# Tuning a nanobody against the ribosomal silencing factor RsfS

The target is RsfS from Membranihabitans, a member of a protein family that keeps ribosomal subunits from joining. The site is a mostly helical surface that mixes acidic and aromatic side chains.

Target sequence: MQAKLREKVEYQREELNNFIVDSLQDSKAKDIVKFDLRNLQTPPTDFFIICEADSVTHVKAIAEHVEKDLKVDFHLLPANTDGKNNATWIALDYFTTIVHVFLRETREFYNLEGLWRDAAITEYDNE

Starting nanobody (VHH): QVQLVESGGGSVQAGGSLRLSCAASGKISDDYTMGWFRQAPGKEREGVAALLRRIGRTYYADSVKGRFTVSLDNAKNTVYLQMNSLKPEDTALYYCAALESYIEFLRGGGDSGYWGQGTQVTVSA

Here is the predicted structure of the unmutated complex.
Amino acid sequence: MQAKLREKVEYQREELNNFIVDSLQDSKAKDIVKFDLRNLQTPPTDFFIICEADSVTHVKAIAEHVEKDLKVDFHLLPANTDGKNNATWIALDYFTTIVHVFLRETREFYNLEGLWRDAAITEYDNE
Amino acid sequence: QVQLVESGGGSVQAGGSLRLSCAASGKISDDYTMGWFRQAPGKEREGVAALLRRIGRTYYADSVKGRFTVSLDNAKNTVYLQMNSLKPEDTALYYCAALESYIEFLRGGGDSGYWGQGTQVTVSA
Repeated sequence: MQAKLREKVEYQREELNNFIVDSLQDSKAKDIVKFDLRNLQTPPTDFFIICEADSVTHVKAIAEHVEKDLKVDFHLLPANTDGKNNATWIALDYFTTIVHVFLRETREFYNLEGLWRDAAITEYDNE
Repeated sequence: QVQLVESGGGSVQAGGSLRLSCAASGKISDDYTMGWFRQAPGKEREGVAALLRRIGRTYYADSVKGRFTVSLDNAKNTVYLQMNSLKPEDTALYYCAALESYIEFLRGGGDSGYWGQGTQVTVSA
């Protein structure tokens, strides 16, 4: 019972993360990277999924596309969203996974990859 | 209000092909996921292929990737499952379903949505 329940939970997390990546790819987000934070000391969440775009308009569109896909197909709304006003960095908090959509130069400035370098990293192909 | 009717099942030797059809008798929301499921005797029903109508994206069980293709003909209101390179382990009763969302497909279809009565596929060695 407990092992079977934990297997179901792990499937849902991986399926959720894979669906998010598919949604980001559909919206033409670039340089998509997933950070697995679960083995770190005091991680803020289980996963980050990070990507970028070349314009604020595209950053907004990516975030909206992800939200719509998760609402329609996963019946999942974010617990929090941040950064939509200026849209140089939008964060969508889905509890186990935080999606970060950056304007390219903003991603370079904050360097989350450097800050969380001890995380296990998966890189995804553009499109 | 929607009825789904499967057809195209039958018997085939391993390596053969079959095309299943699922005709819908009413309008299905674009937010719905069209899914194919199968159930062999003594086994749990499993999702085989899904087509997300709104975005056109498809998903497949690992056991059928590269062999099966799901598609939609909007003009005929019909969903197809093209099954190539069939194996004896593909033998099952195949069901078509219209589900409220993709998450329902991942959960095995659940109790909601519209379901066909199934069509038998038998693959002999």

All structures and binding outcomes here come from computation rather than experiment. Residues are numbered sequentially along each chain, not by an antibody scheme. Each round makes one substitution in the template, meaning the best binder so far. Residues belong to the binder unless marked as the target's.

## Contacts across the three CDR loops

Round 1. When R57→Y is modeled, the complex is strongly destabilized. In the template, this CDR2 arginine lies against target D22 and forms a salt bridge with target D26. The tyrosine variant has no reliable placement on the target, probably because a neutral ring cannot replace that charge pairing.

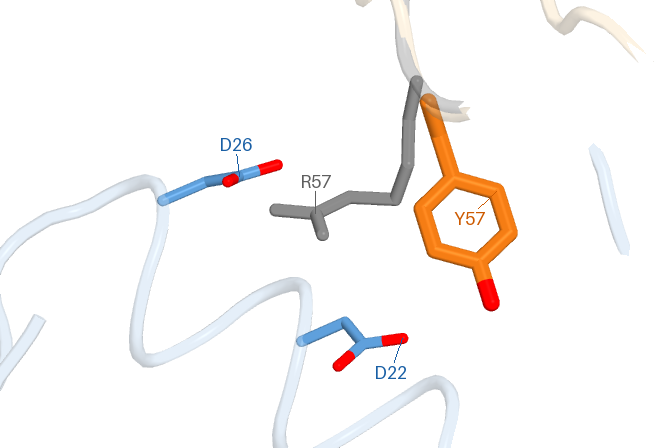
R57→Y overlaid on the template's pose near target D22 and D26, with the old side chain gray, the new one orange and target residues blue. These views use one predicted model apiece and draw its polar contacts as dashes; the text goes by what most predictions agree on, which may be fewer bonds.

Round 2. Judged against the template, I103→M in CDR3 confers diminished predicted binding. Both residues make a backbone-to-backbone hydrogen bond with target D73 and rest on target F74, so the contacts do not explain the loss.

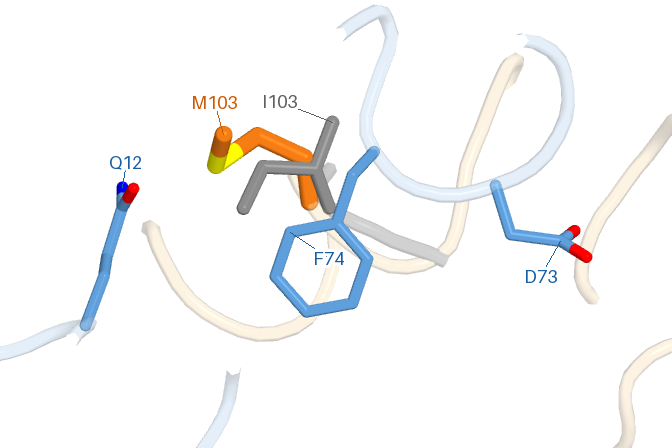
I103→M beside target Q12, D73 and F74.

Round 3. I103→E leaves the nanobody a much weaker predicted binder, with no dependable pose. Isoleucine offers target F74 a nonpolar surface. Glutamate would bring a negative charge next to that ring and to target D73, which is likely unfavorable.

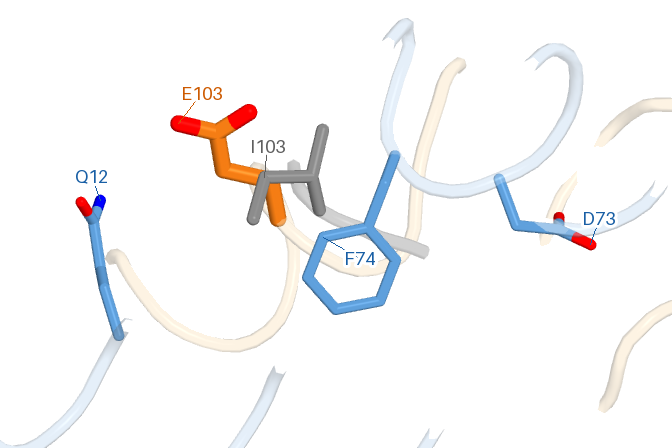
I103→E overlaid on the template's pose near target D73 and F74.

Round 4. Modeling suggests that, upon D31→M in CDR1, the binder loses much of its affinity. The aspartate touches target V72, which might seem to invite a hydrophobic partner, yet the methionine variant cannot be placed with confidence. That contact alone does not account for the result.

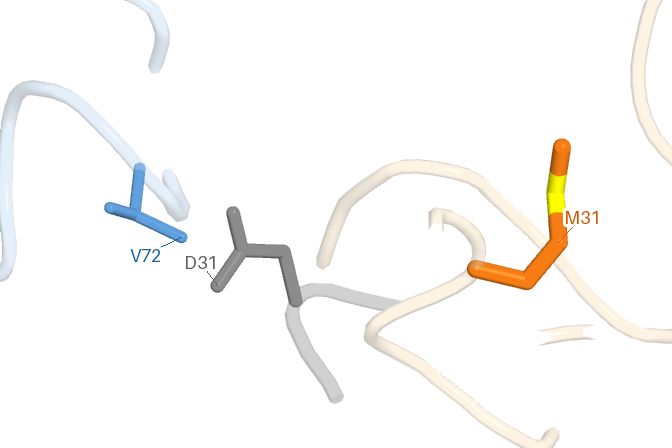
D31→M overlaid on the template's pose near target V72.

## Along the CDR3 loop

Round 5. When Y102→L is introduced into the template, predicted binding is sharply weakened. The tyrosine sits against target F19, D73 and F74, and its backbone hydrogen-bonds to that of target D73. With leucine, no convincing complex emerges, suggesting that a hydrophobic side chain alone is not enough here.

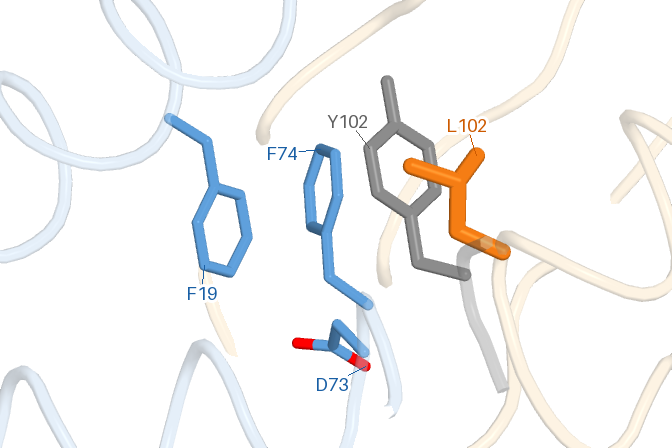
Y102→L beside target F19, D73 and F74.

Round 6. The predicted effect of R107→T is neutral. Arginine only grazes target Q12, and threonine only grazes target K8, as expected at the rim of an interface. S101 gains a hydrogen bond to target H75, but with no overall benefit, so the template keeps R107.

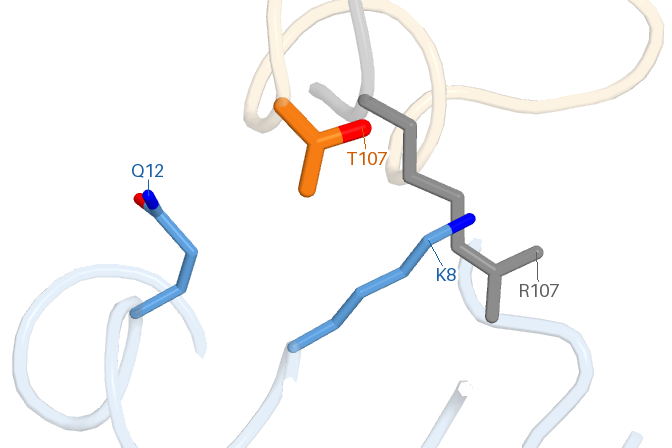
R107→T near target K8 and Q12.

Round 7. When I103→A is modeled, the complex is stabilized, and this variant becomes the template. Alanine preserves both the backbone hydrogen bond to target D73 and the contact with target F74. Unchanged contacts cannot explain the gain, though a methyl group may fit more comfortably where the two backbones meet.

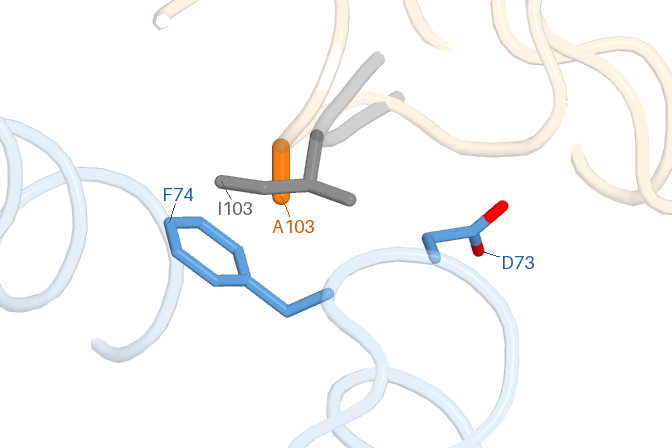
I103→A beside target D73 and F74.

Round 8. Compared with the new template, E104→R confers greatly diminished predicted binding. The glutamate has no lasting contact with the target, yet the arginine variant lacks a trustworthy pose. The cause is unclear, but the charge reversal may disturb CDR3 itself.

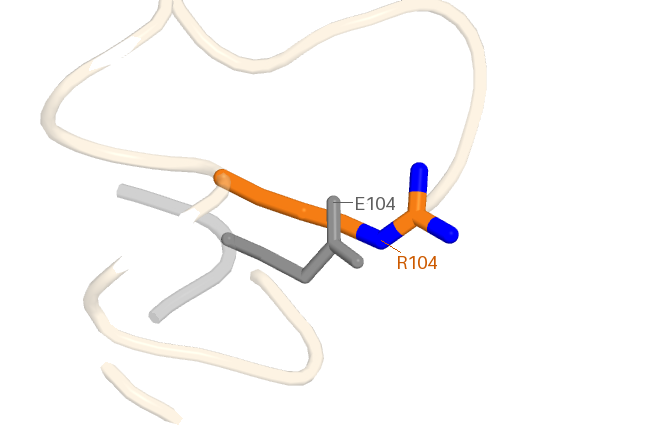
E104→R overlaid on the template's pose, with no target residue close enough to draw.

## Around the target's F19 and nearby aspartates

Round 9. R57→T leaves the nanobody a far weaker predicted binder. In this template, R57 lies on target D22 and forms salt bridges with target D26 and D69. Threonine, like tyrosine before it, yields no reliable complex. Both results point to a need for positive charge with long reach.

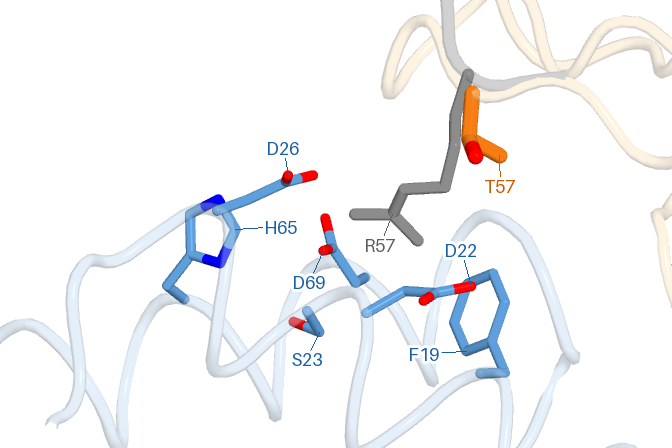
R57→T overlaid on the template's pose near target D22, D26 and D69.

Round 10. Modeling suggests that, upon Y102→F, the binder suffers a large loss of affinity. Phenylalanine retains the ring that meets target F19, D73 and F74, but the variant has no well-defined pose. The missing hydroxyl appears to matter, although the contacts do not show why, since the hydrogen bond between Y102 and target D73 uses backbone atoms.

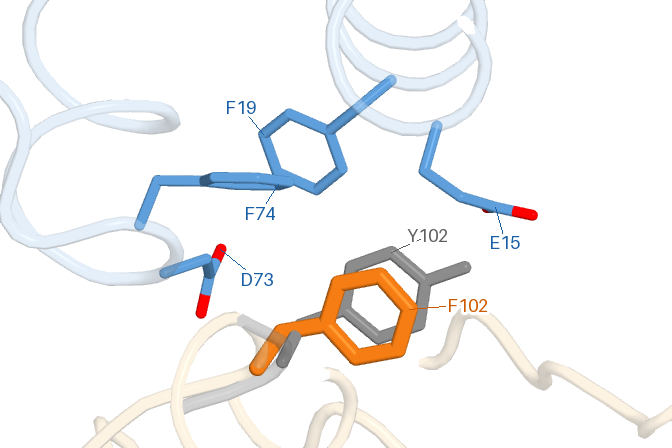
Y102→F beside target E15, F19, D73 and F74.

Round 11. When L52→R is introduced into CDR2, predicted binding is greatly improved, and the substitution is carried forward. Leucine rests on target F19 and D73. Arginine keeps those contacts and adds salt bridges to target D69 and D73, so it probably serves the aromatic and acidic parts of this patch at once.

The neighboring residues adjust. R57 gives up its salt bridge to target D69, forms new ones with target D22 and E127, and lies against target D26. Y59 loses contact with target F19, and Y102 loses its backbone-to-backbone hydrogen bond with target D73.

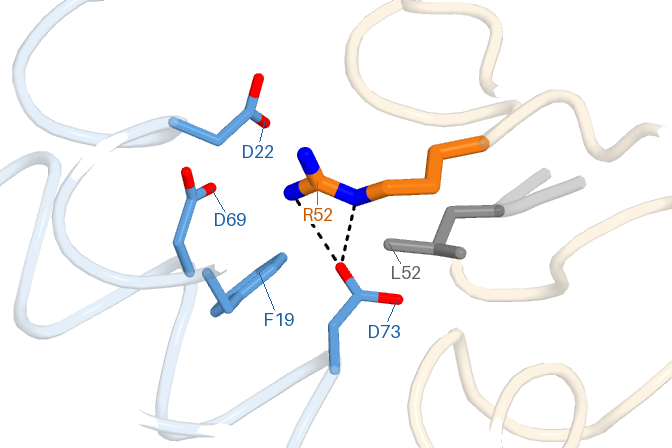
L52→R beside target F19, D22, D69 and D73.

Round 12. The predicted effect of R52→K is strongly negative. Lysine conserves the charge, but the variant finds no dependable pose. Arginine's broad, flat guanidinium group may be better able to span target D69 and D73 while the side chain lies on target F19. Charge alone does not seem to explain its advantage over leucine.

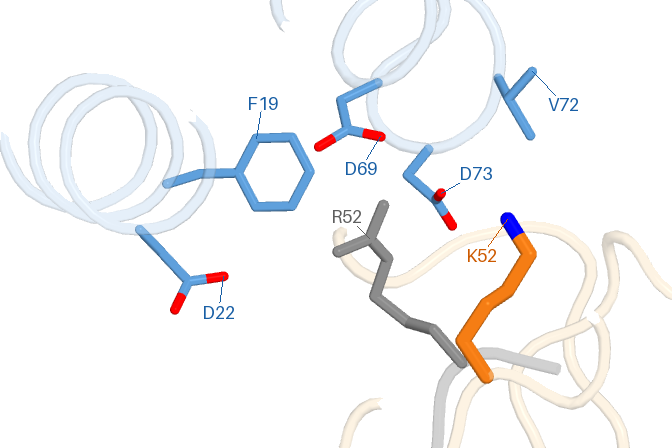
R52→K overlaid on the template's pose near target F19, D69 and D73.

Round 13. When Y102→L is modeled again, now alongside R52 and A103, the complex is severely destabilized. Here the tyrosine contacts target F19 and D73 and makes a backbone hydrogen bond to the latter. Leucine again gives no credible pose, so the preference for tyrosine appears to survive the changes around it.

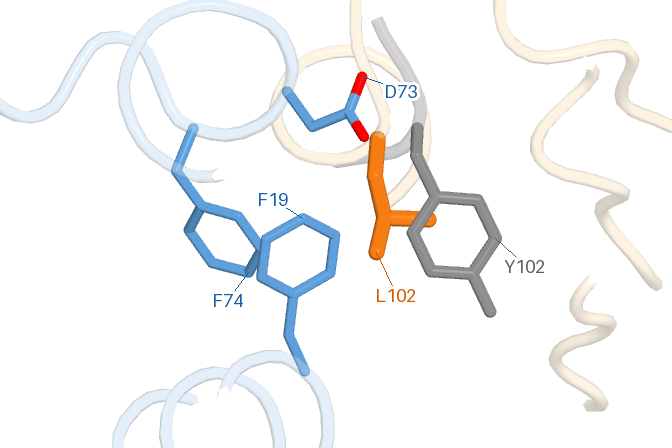
Y102→L in the updated template, beside target F19, D73 and F74.

Round 14. Judged against the template, R54→S in CDR2 confers much poorer predicted binding. R54 lies against target K68, a like charge, but also forms salt bridges with target D69 and D73. Serine would remove the repulsion and the attraction together, and the variant cannot be placed reliably. The salt bridges probably outweigh the awkward neighbor.

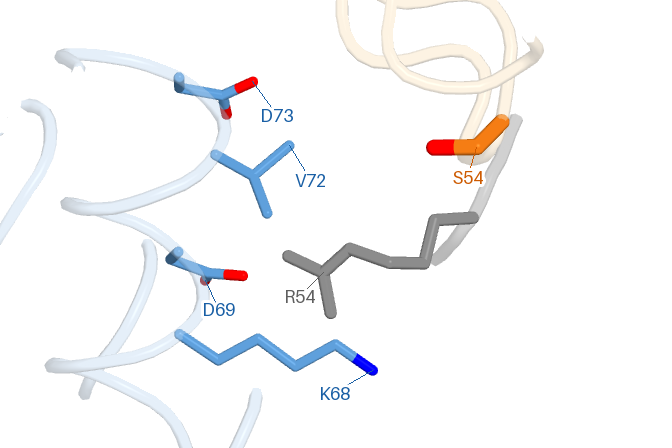
R54→S beside target K68, D69, V72 and D73.

## Where CDR3 meets target residues 72 to 75

Round 15. A103→V leaves the nanobody a much weaker predicted binder. The pose shifts: position 103 leaves target D73 and F74 for target W89 and A91, and L106 loses its contacts with target E15 and F74. Valine may crowd the backbone pairing. Size cannot be the whole explanation, however, because the larger isoleucine and methionine both held the original pose before R52 was introduced.

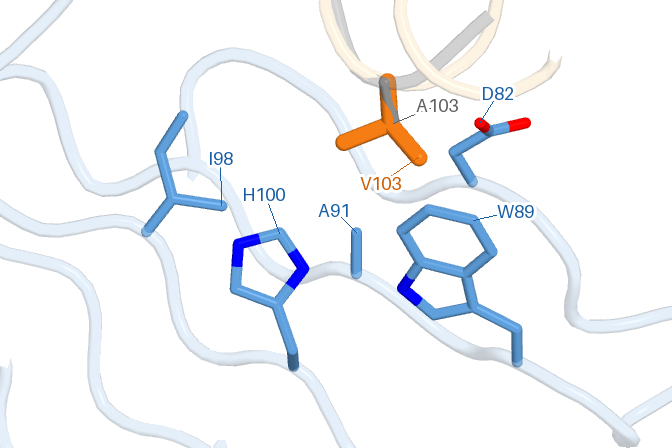
A103→V near target W89 and A91, with the template superposed on the variant's pose.

Round 16. Modeling suggests that, upon E100→P in CDR3, the binder loses a great deal of affinity. Both residues merely brush target V72, and S101 even gains a hydrogen bond to target H75, so the contacts offer no explanation. Proline restricts the backbone and lacks an amide hydrogen, which may strain the loop.

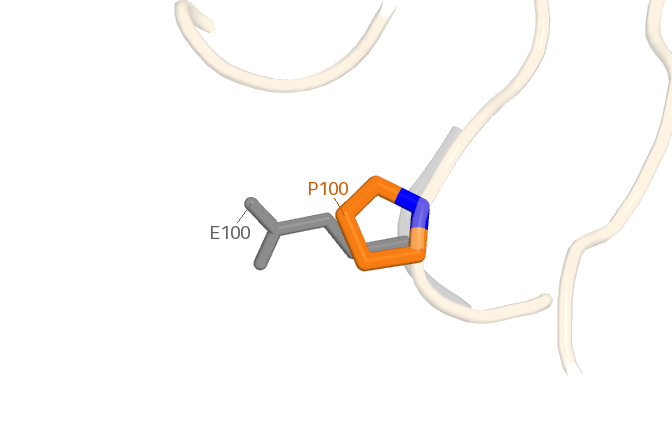
E100→P, with no target residue close enough to draw.

Round 17. When S101→T is introduced, predicted binding is improved, and the substitution is kept. Threonine lies against target D73 and H75, just as serine does. The differences appear nearby: T33 in CDR1 gains a hydrogen bond to target D73, and Y102 recovers its backbone-to-backbone bond with that residue. The branched side chain may steady the loop in a shape that suits these bonds.

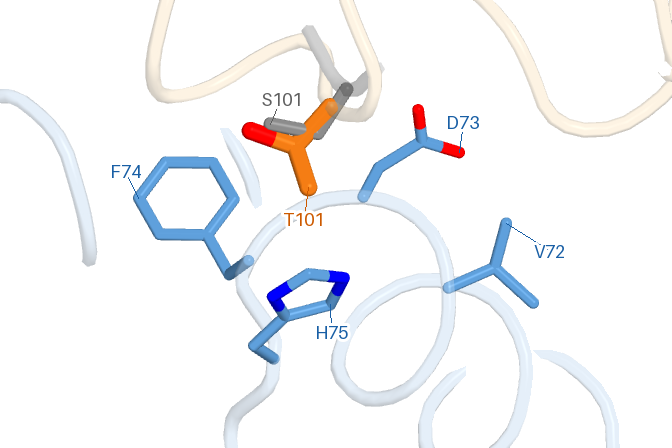
S101→T beside target V72, D73, F74 and H75.

## The resulting complex

The best design combines L52→R, S101→T and I103→A. It has a confidently modeled interface and is predicted to bind far better than the starting nanobody.

Final sequence: QVQLVESGGGSVQAGGSLRLSCAASGKISDDYTMGWFRQAPGKEREGVAALRRRIGRTYYADSVKGRFTVSLDNAKNTVYLQMNSLKPEDTALYYCAALETYAEFLRGGGDSGYWGQGTQVTVSA

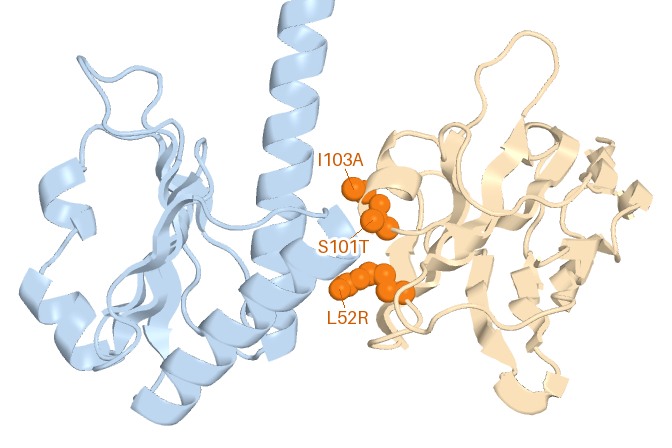
The whole final complex, with the target pale blue, the binder pale orange and the side chains changed by L52→R, S101→T and I103→A as orange spheres.

## What RsfS asks of a binder

The predictions favor a CDR2 rich in arginine, facing the target's acidic residues. R52 and R54 pair with target D69 and D73, while R57 reaches target D22, D26 and E127, with Y59 also hydrogen-bonding to target D22. Lysine at 52, serine at 54 and tyrosine or threonine at 57 are all strongly disfavored.

Target D73 is the hub of the modeled interface, engaged by all three loops. In CDR3, the predictions favor threonine at 101, tyrosine at 102 against target F19, and alanine at 103 against target F74, with the backbones of 102 and 103 bonded to target D73. L106 covers target E15 and F74. R107 forms a salt bridge with target E15 in the final model, although threonine served about equally well in the starting design.

The models argue against leucine or phenylalanine at 102, and against methionine, glutamate or valine at 103. They also favor keeping D31, E100 and E104: despite little or no contact with the target, the one substitution tried at each carries a large predicted cost.